The target was an ankyrin repeat protein from Faunusvirus sp., possibly a single domain of it.

Target sequence: MNARVAAFAKLVCSHDEQGCLKYIDKYDDFYNAIHIDNDVNMLQLACAHILNRVAIALIDKKCDLAYQNKYGLTSIMYASWYGLTNVVSYIIDKSTDITIRTTQDGTSEIMML

Starting nanobody (VHH), numbered sequentially along the chain: QVQLQESGGGLVQAGGSLRLSCAASGRTSRLAAMGWFRQAPGKEREFVATIILSFGLTYYTDSVKGRFTISRDNAKNTVYLQMNSLKPDDTAVYYCAAHDKLEPIDSPDQDGIYWGQGTQVTVSS

Computed backbone of the complex, before any changes:
């Protein structure tokens, strides 16, 4: 079903930053897709692989900043854990309602900042 | 390099309780998740419980929900497994697991898992 998602995910997992950026410029139908293997969206996947520029590009393409995966984790939590401070700041700037998101155990996104 | 040391195993009667501990040492600052697996004789190692250390998020296999509780003490780099209402089927070697990815450790086949030596839990009827 999601050959485009699978191709992009392979570029992310191989840490091919330029390939990811070109793919984002070429196609516009995969940004909010969920990676089957680990239930992350494309922004979360880019953050987990420490691809700063790719994460920024996905945010500019309106990837869902509020998506909460099956583990209760959001994109800002991934960016924060992996030390992507520019991405954390960018998510905050682009979103007005991230402060109301919580994890499964009640930890809010704001408490992680 | 991370080292894991389990403790707290032993012999207990059915319906009883045990508390397992797992202390992490070495380069622990990048550990994102820890968890517990178990292996009974003749069976494959199976997931029991896991915790995302920084966020306190916990996940359990179905057969232990409501009976087992995983918790952490981040200052001591230690996780615990409180095992209540123990059944003979809970008899196994219990292994502590850790890794540096922000995801639960819910399969023994995930890459980069550090394992402890295991501690025996025996539940008699």
């Amino acid at each position: 079903m999601n050959a485009r998602v699978a191709a992009f995910a392979k570029l992310v997992c191989s840490h091919d930053e330029q390939g990811c950026l070109k793919y984002i410029d070429k196609y516009d139908d995969f940004y909010n897709a969920i990676h089957i293997d680990n239930d992350v969206n494309m922004l979360q996947l880019a953050c987990a692989h420490i691809l700063n520029r790719v994460a920024i590009a996905l945010i500019d393409k309106k990837c869902d900043l509020a998506y909460q995966n099956k583990y209760g984790l959001t994109s800002i939590m991934y960016a924060s854990w992996y030390g992507l401070t520019n991405v954390v700041s960018y998510i905050i700037d682009k979103s007005t309602d991230i402060t109301i998101r919580t994890t499964q155990d009640g930890t809010s996104e704001i408490m992680m900042l | 390099q991370v080292q894991l040391q389990e403790s707290g195993g032993g012999l207990v009667q059915a319906g009883g309780s045990l508390r397992l501990s797992c202390a992490a040492s070495g380069r622990t600052s990048r550990l994102a998740a820890m968890g517990w697996f178990r292996q009974a004789p003749g069976k494959e190692r199976e997931f029991v419980a896991t915790i995302i250390l920084s966020f306190g998020l916990t996940y359990y296999t179905d057969s232990v929900k409501g009976r087992f509780t995983i918790s952490r003490d981040n200052a001591k780099n230690t996780v615990y497994l409180q095992m209540n209402s123990l059944k003979p089927d809970d008899t196994a070697v219990y292994y502590c697991a850790a890794h540096d990815k922000l995801e639960p450790i819910d399969s023994p086949d995930q890459d980069g898992i550090y394992w402890g030596q295991g501690t025996q839990v025996t539940v008699s009827s």

All structures and outcomes here were computed rather than measured, with each mutation's effect inferred from the predicted interface.

The first candidate combined A32Y in CDR1 with L57F in CDR2. The binder's Ala32 had rested against target Trp81, and its Leu57 against target Leu73, Thr103 and Asp105. Predicted affinity fell, and the starting design remained the parent sequence. No reliable binding mode emerged, so crowding by either new ring was only a conjecture.

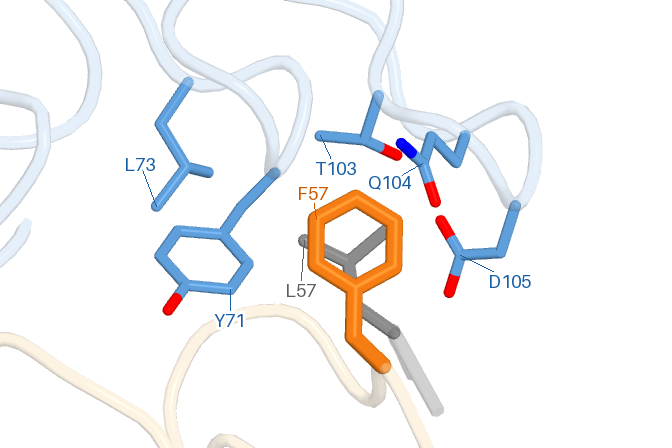
L57F near target Leu73, Thr103 and Asp105, with the old side chain gray, the new one orange and target residues blue. The close-ups each come from a single predicted structure, whose polar contacts are dashed; some don't hold up in repeat predictions, and the text doesn't count them.

Next came G56Y and Y59R in CDR2. Gly56 had grazed target Asp105, while Tyr59 lay against target Tyr71 and hydrogen-bonded to its backbone. Predicted binding was essentially unchanged, and neither mutation was kept. Tyr56 only skimmed the surface. Arg59 still met Tyr71 but bonded to the backbone of target Lys70, suggesting that a long polar side chain could stand in for the ring.

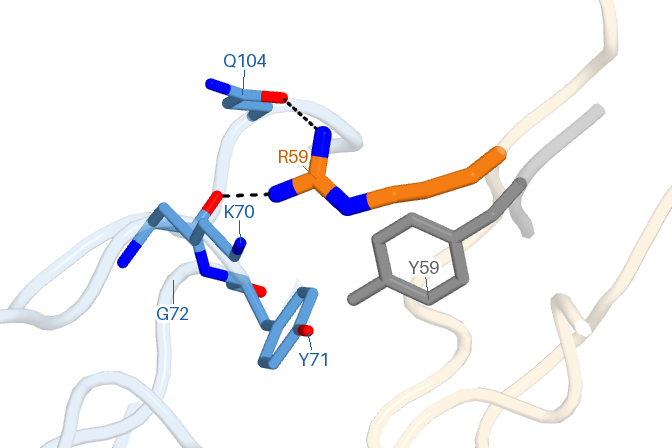
Y59R with target Lys70 and Tyr71.

S54F in CDR2 was then joined by K101D and E103M in CDR3. Ser54 had touched target Trp81, Lys101 had brushed target Tyr82, and Glu103 had no stable partner. Predicted affinity rose sharply, making this the parent sequence. The binder shifted its pose, bringing Phe54 against target Met112 and Asp101 into a hydrogen bond with Tyr82. Met103 settled among target Asn38, Val40 and Ala48, with a backbone hydrogen bond to Asn38. Its flexible, nonpolar side chain plausibly suited that patch better than a carboxylate, though its contribution was not isolated.

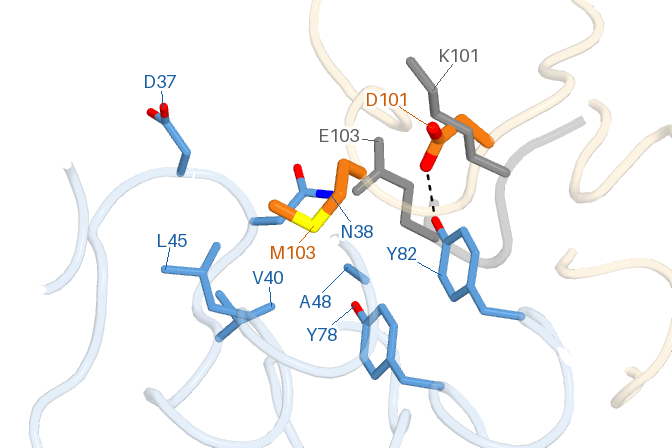
E103M and K101D near target Asn38, Val40, Ala48 and Tyr82, with the old binder laid onto the new pose.

The following candidate carried G56D and P104A. Gly56 had been in marginal contact with target Gln104, as had Pro104 with target Asn38. The pair was predicted to stabilize the complex and was carried forward. Asp56 found no lasting partner, but the backbone of Ala104 hydrogen-bonded to Asn38. The binder's Asp106 gained a backbone bond to target Tyr71, and its Phe54 now met target Trp81. Removing proline frees an amide NH and loosens the backbone, which may have let CDR3 settle.

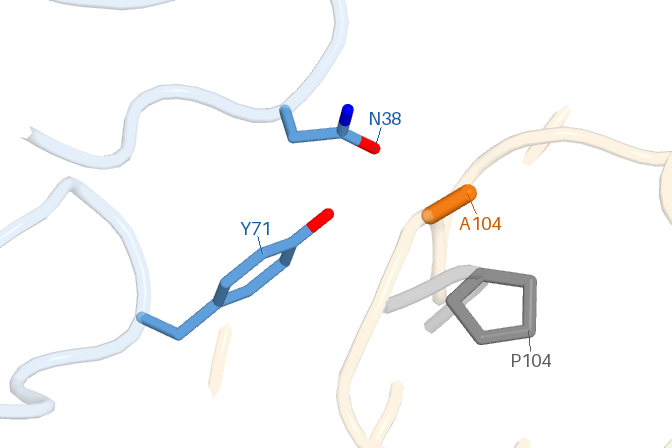
P104A with target Asn38 and Tyr71.

F54L and F55N replaced adjacent CDR2 rings, Phe54 on target Trp81 and Phe55 on target Leu73 and Met77. This candidate ranked worse and was dropped. Leu54 still reached Trp81, whereas Asn55 made only glancing contacts, and the binder's Ile52 and Leu57 both left Leu73. A small polar amide was probably a poor cover for that hydrophobic surface.

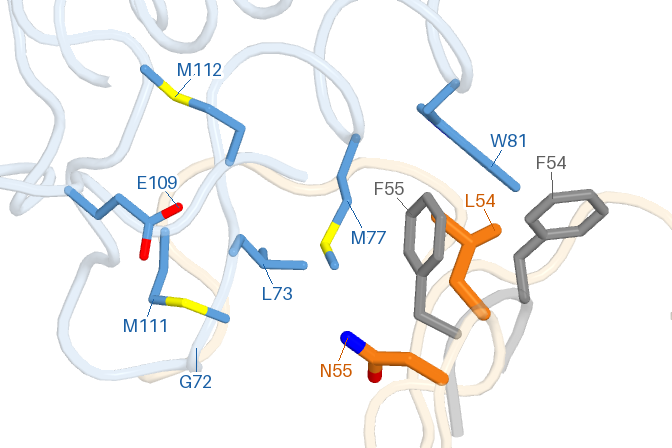
F55N and F54L near target Leu73, Met77 and Trp81.

Y59S and D106N altered the binder residues around target Lys70 and Tyr71. Tyr59 had leaned on both, while Asp106 in CDR3 formed a salt bridge with Lys70 and hydrogen bonds with Tyr71. Predicted binding was much weaker, so the parent sequence stood. Both replacements still touched Tyr71, but the Lys70 contacts and those hydrogen bonds were gone. Asparagine keeps aspartate's shape without its charge, so the missing ion pair was a likely cost, along with the lost ring.

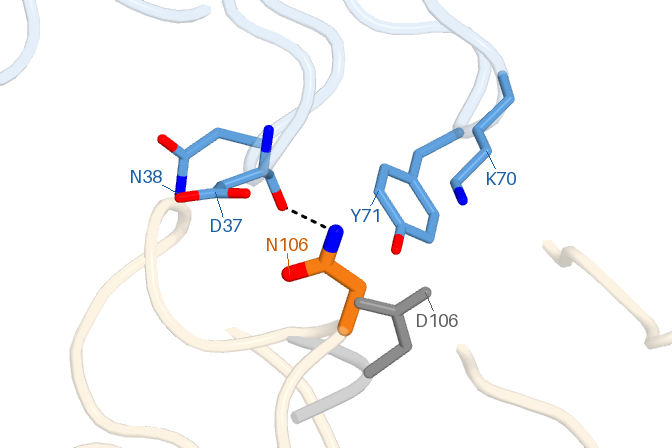
D106N with target Lys70 and Tyr71.

Another candidate brought together F54S, L102F and A104P. Phe54 had contacted target Trp81, and Ala104 had bonded to target Asn38. Leu102 in CDR3 sat among target Leu73, Tyr78, Trp81 and Tyr82, its backbone hydrogen-bonded to Tyr82. The set was expected to hurt considerably and was discarded. Ser54 and Phe102 kept the old partners, with Phe102 adding target Met77, while Pro104 exchanged the Asn38 bond for contacts with target Tyr71 and Leu73. Touching more residues apparently did not mean fitting better, and two of the mutations had also reversed changes from earlier gains.

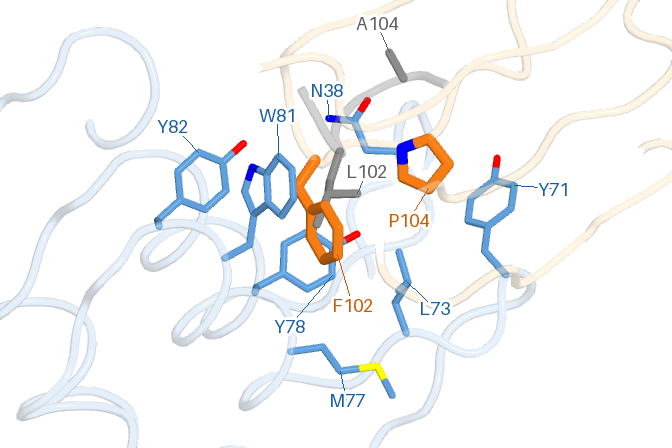
L102F and A104P near target Asn38, Leu73, Tyr78, Trp81 and Tyr82.

A32L enlarged the CDR1 side chain on target Trp81, while I52V shortened a CDR2 side chain spanning target Tyr71 and Leu73. Predicted affinity fell steeply, and both were rejected. Leu32 stayed on Trp81, Val52 reached only Leu73, and the binder's Leu102 lost its packing against target Tyr82. Crowding at position 32, a gap at position 52, or both could have been responsible.

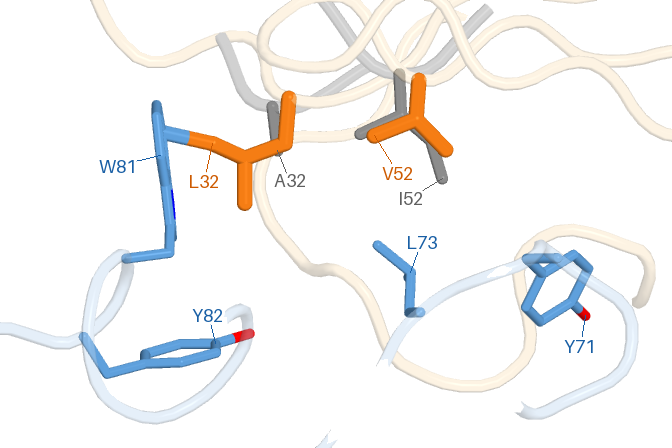
I52V and A32L near target Tyr71, Leu73 and Trp81.

R30L and A32V in CDR1, together with F54V, all faced target Trp81, which Arg30 had only skimmed and Ala32 and Phe54 had pressed against. The candidate ranked worse and went no further. Each replacement contacted Trp81 much as before, which left the decline largely unexplained. The binder's Leu102 did lose target Leu73, hinting that extra bulk at position 32 disturbed the neighboring packing.

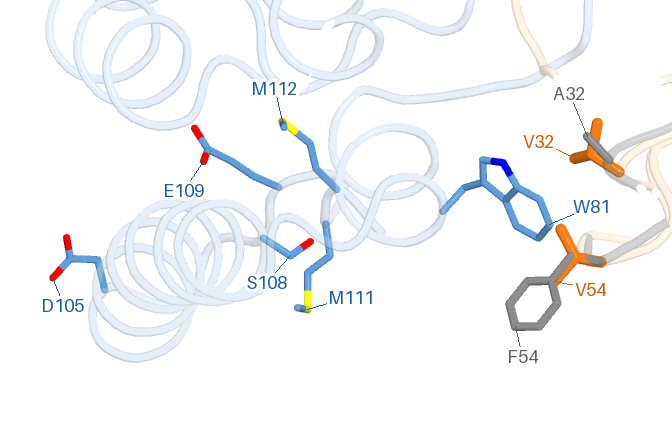
F54V and A32V near target Trp81 and Met112.

F54G and D56G stripped two side chains from CDR2, one resting on target Trp81 and one without a steady partner. Predicted affinity held about level, and the parent sequence was retained. Gly54 merely grazed target Met112, and Gly56 remained unengaged. The ring at position 54 thus seemed dispensable, at least in a loop made more flexible by glycine.

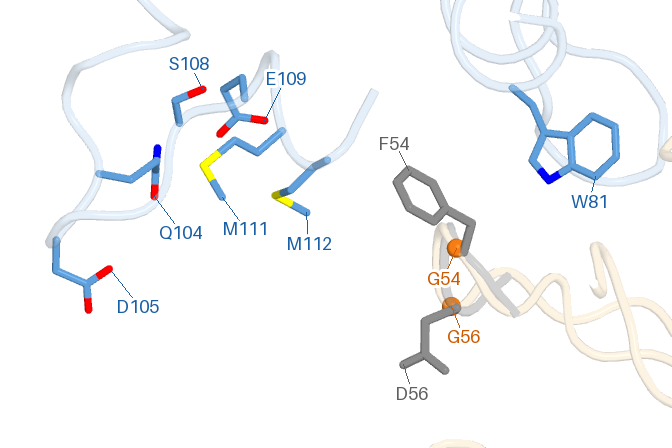
F54G and D56G near target Trp81, Asp105 and Met112.

A related candidate combined F54A, D56G and D101R. Again Phe54 had met target Trp81 and Asp56 had no regular contact, while Asp101 had hydrogen-bonded to target Tyr82. These mutations were predicted to destabilize the complex severely and were not kept. Ala54 touched Trp81 and Gly56 stayed free, but Arg101 scarcely reached Tyr82, and the binder's Met103 came away from target Val40 and Ala48. Given the preceding result, suspicion fell mainly on the long, positive arginine, although alanine in place of glycine could also have mattered.

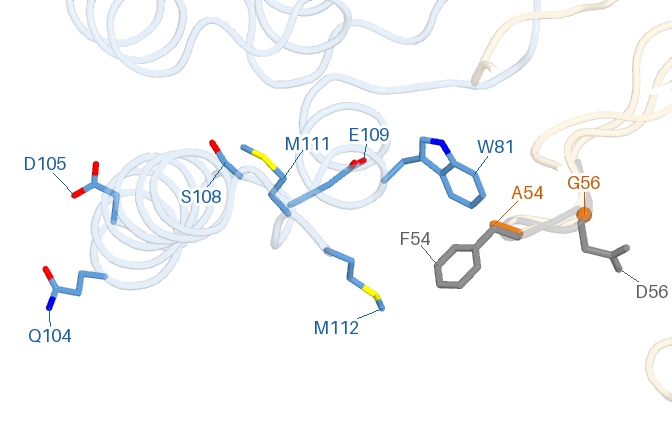
F54A and D56G near target Trp81, Asp105 and Met112.

F55K and L102Q put polar groups where Phe55 had covered target Leu73 and Met77, and where Leu102 had nestled among target Leu73, Tyr78, Trp81 and Tyr82. The candidate ranked far worse and was set aside. It could not be placed on the target with confidence. Burying a charge or an amide against such nonpolar surfaces would carry a desolvation penalty, a likely cause.

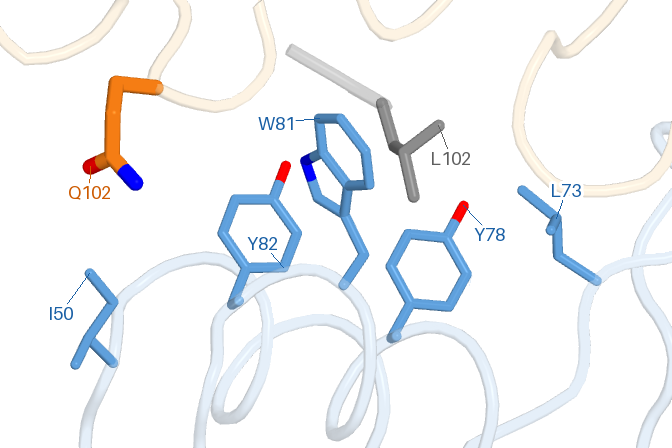
L102Q near target Leu73, Tyr78, Trp81 and Tyr82, with the variant laid onto the earlier design's pose.

L53M, L102Y and A104G followed. Leu53 in CDR2 had no persistent contact, Leu102 occupied the aromatic cluster around target Trp81, and Ala104 bonded through its backbone to target Asn38. Predicted binding weakened greatly, leaving the parent sequence in place. With no dependable pose, the cause was uncertain, but tyrosine may have been too large and polar for the site, and glycine may have left CDR3 too mobile.

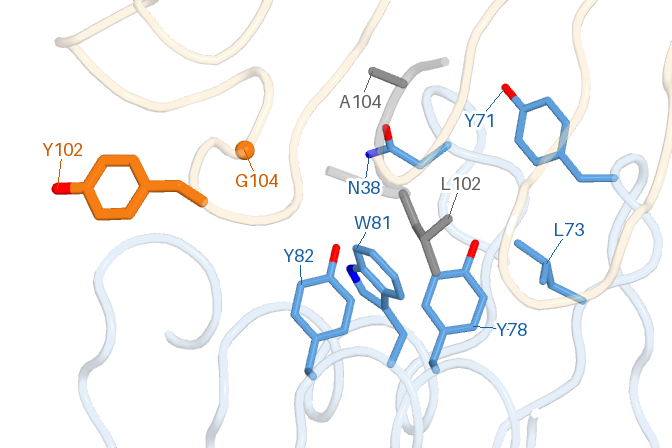
L102Y and A104G near target Asn38, Tyr78, Trp81 and Tyr82, with the variant laid onto the earlier design's pose.

F55Y added a hydroxyl to the ring on target Leu73 and Met77, while D106L replaced the partner of target Lys70 and Tyr71. Together they were expected to hurt, and neither was adopted. Tyr55 preserved its packing and gained a hydrogen bond to the Met77 backbone. Leu106 still touched Tyr71 but made neither salt bridge nor hydrogen bonds, which again pointed to the value of aspartate there.

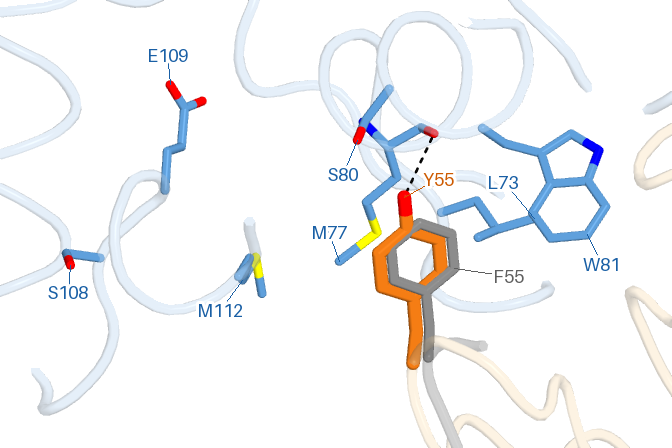
F55Y with target Leu73, Met77 and Trp81.

The next candidate carried I52F, T58P, D101N and A104M. Ile52 had spanned target Tyr71 and Leu73, Thr58 in CDR2 had no stable contact, and Asp101 and Ala104 had hydrogen-bonded to target Tyr82 and Asn38, respectively. Predicted affinity rose, and this became the parent sequence. Phe52 kept both partners, Pro58 stayed unengaged, and Asn101 only brushed target Trp81 and Tyr82. Met104 lay against target Asp37 and Asn38, and the backbone of the binder's Leu102 gained a bond to target Tyr78. Broader packing may have outweighed the hydrogen bonds lost at positions 101 and 104, though no single mutation could be credited.

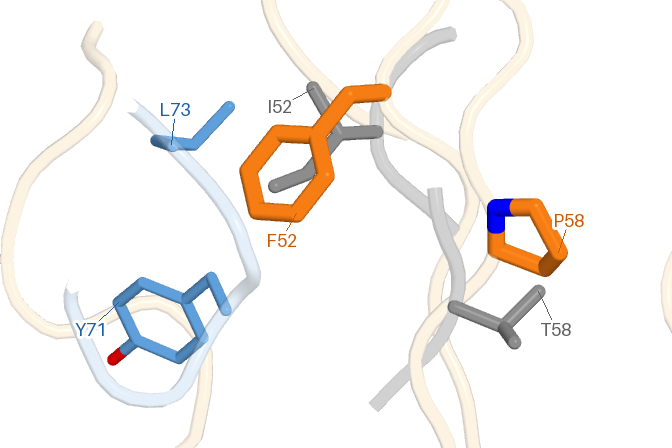
I52F and T58P with target Tyr71 and Leu73.

N101K, L102F, M103E and M104P rewrote a stretch of CDR3. Asn101 had skimmed target Trp81 and Tyr82, Leu102 had filled the aromatic cluster, Met103 had covered target Asn38, Val40 and Ala48, and Met104 had met target Asp37 and Asn38. Predicted binding was far weaker, and the set was rejected. In a shifted pose, Lys101 and Glu103 had no steady partners, and Pro104 moved to target Tyr71. Phe102 stayed in the cluster without leucine's backbone hydrogen bonds. Giving up the Asn38 patch probably accounted for part of the loss.

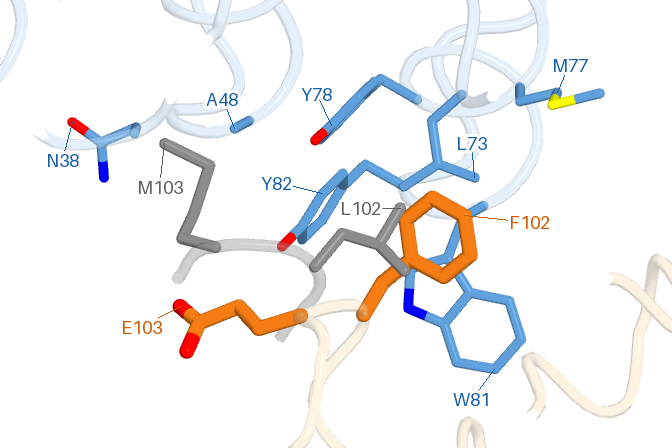
L102F and M103E near target Asn38, Ala48, Tyr78, Trp81 and Tyr82.

The best design overall differed from the start by I52F, S54F, G56D, T58P, K101N, E103M and P104M. It ranked far better, with a confidently predicted interface.

Final sequence: QVQLQESGGGLVQAGGSLRLSCAASGRTSRLAAMGWFRQAPGKEREFVATIFLFFDLPYYTDSVKGRFTISRDNAKNTVYLQMNSLKPDDTAVYYCAAHDNLMMIDSPDQDGIYWGQGTQVTVSS

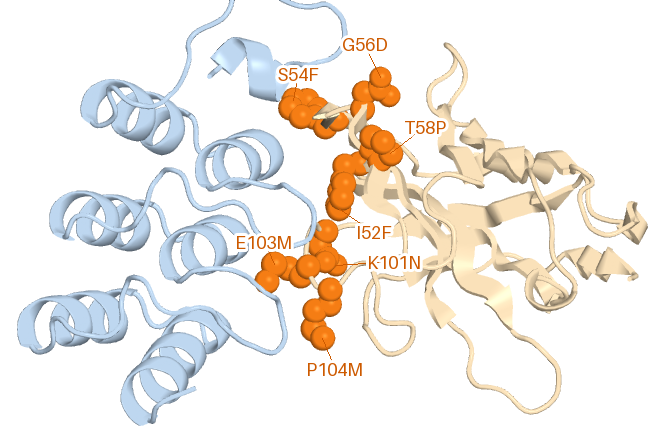
The final complex, with the target pale blue, the binder pale orange and side chains that differ from the start as orange spheres.

For this target, the predictions favored leucine at binder position 102, set among target Leu73, Tyr78, Trp81 and Tyr82. They favored methionines at 103 and 104 over the target's Asn38 patch, and aspartate at 106 opposite target Lys70 and Tyr71, with the binder's Ile105 and Tyr59 also against Tyr71. In CDR2, large hydrophobic side chains at 52 and 55 suited target Tyr71, Leu73 and Met77, while a small alanine at 32 suited target Trp81. Binder positions 54 and 56 appeared more forgiving.

Because mutations always came in groups, the warnings are inferences too. The predictions argued against aromatic or polar residues at binder position 102, lysine or asparagine at 55, added bulk at 32, a positive charge at 101, glutamate at 103, proline at 104, and loss of the negative charge at 106.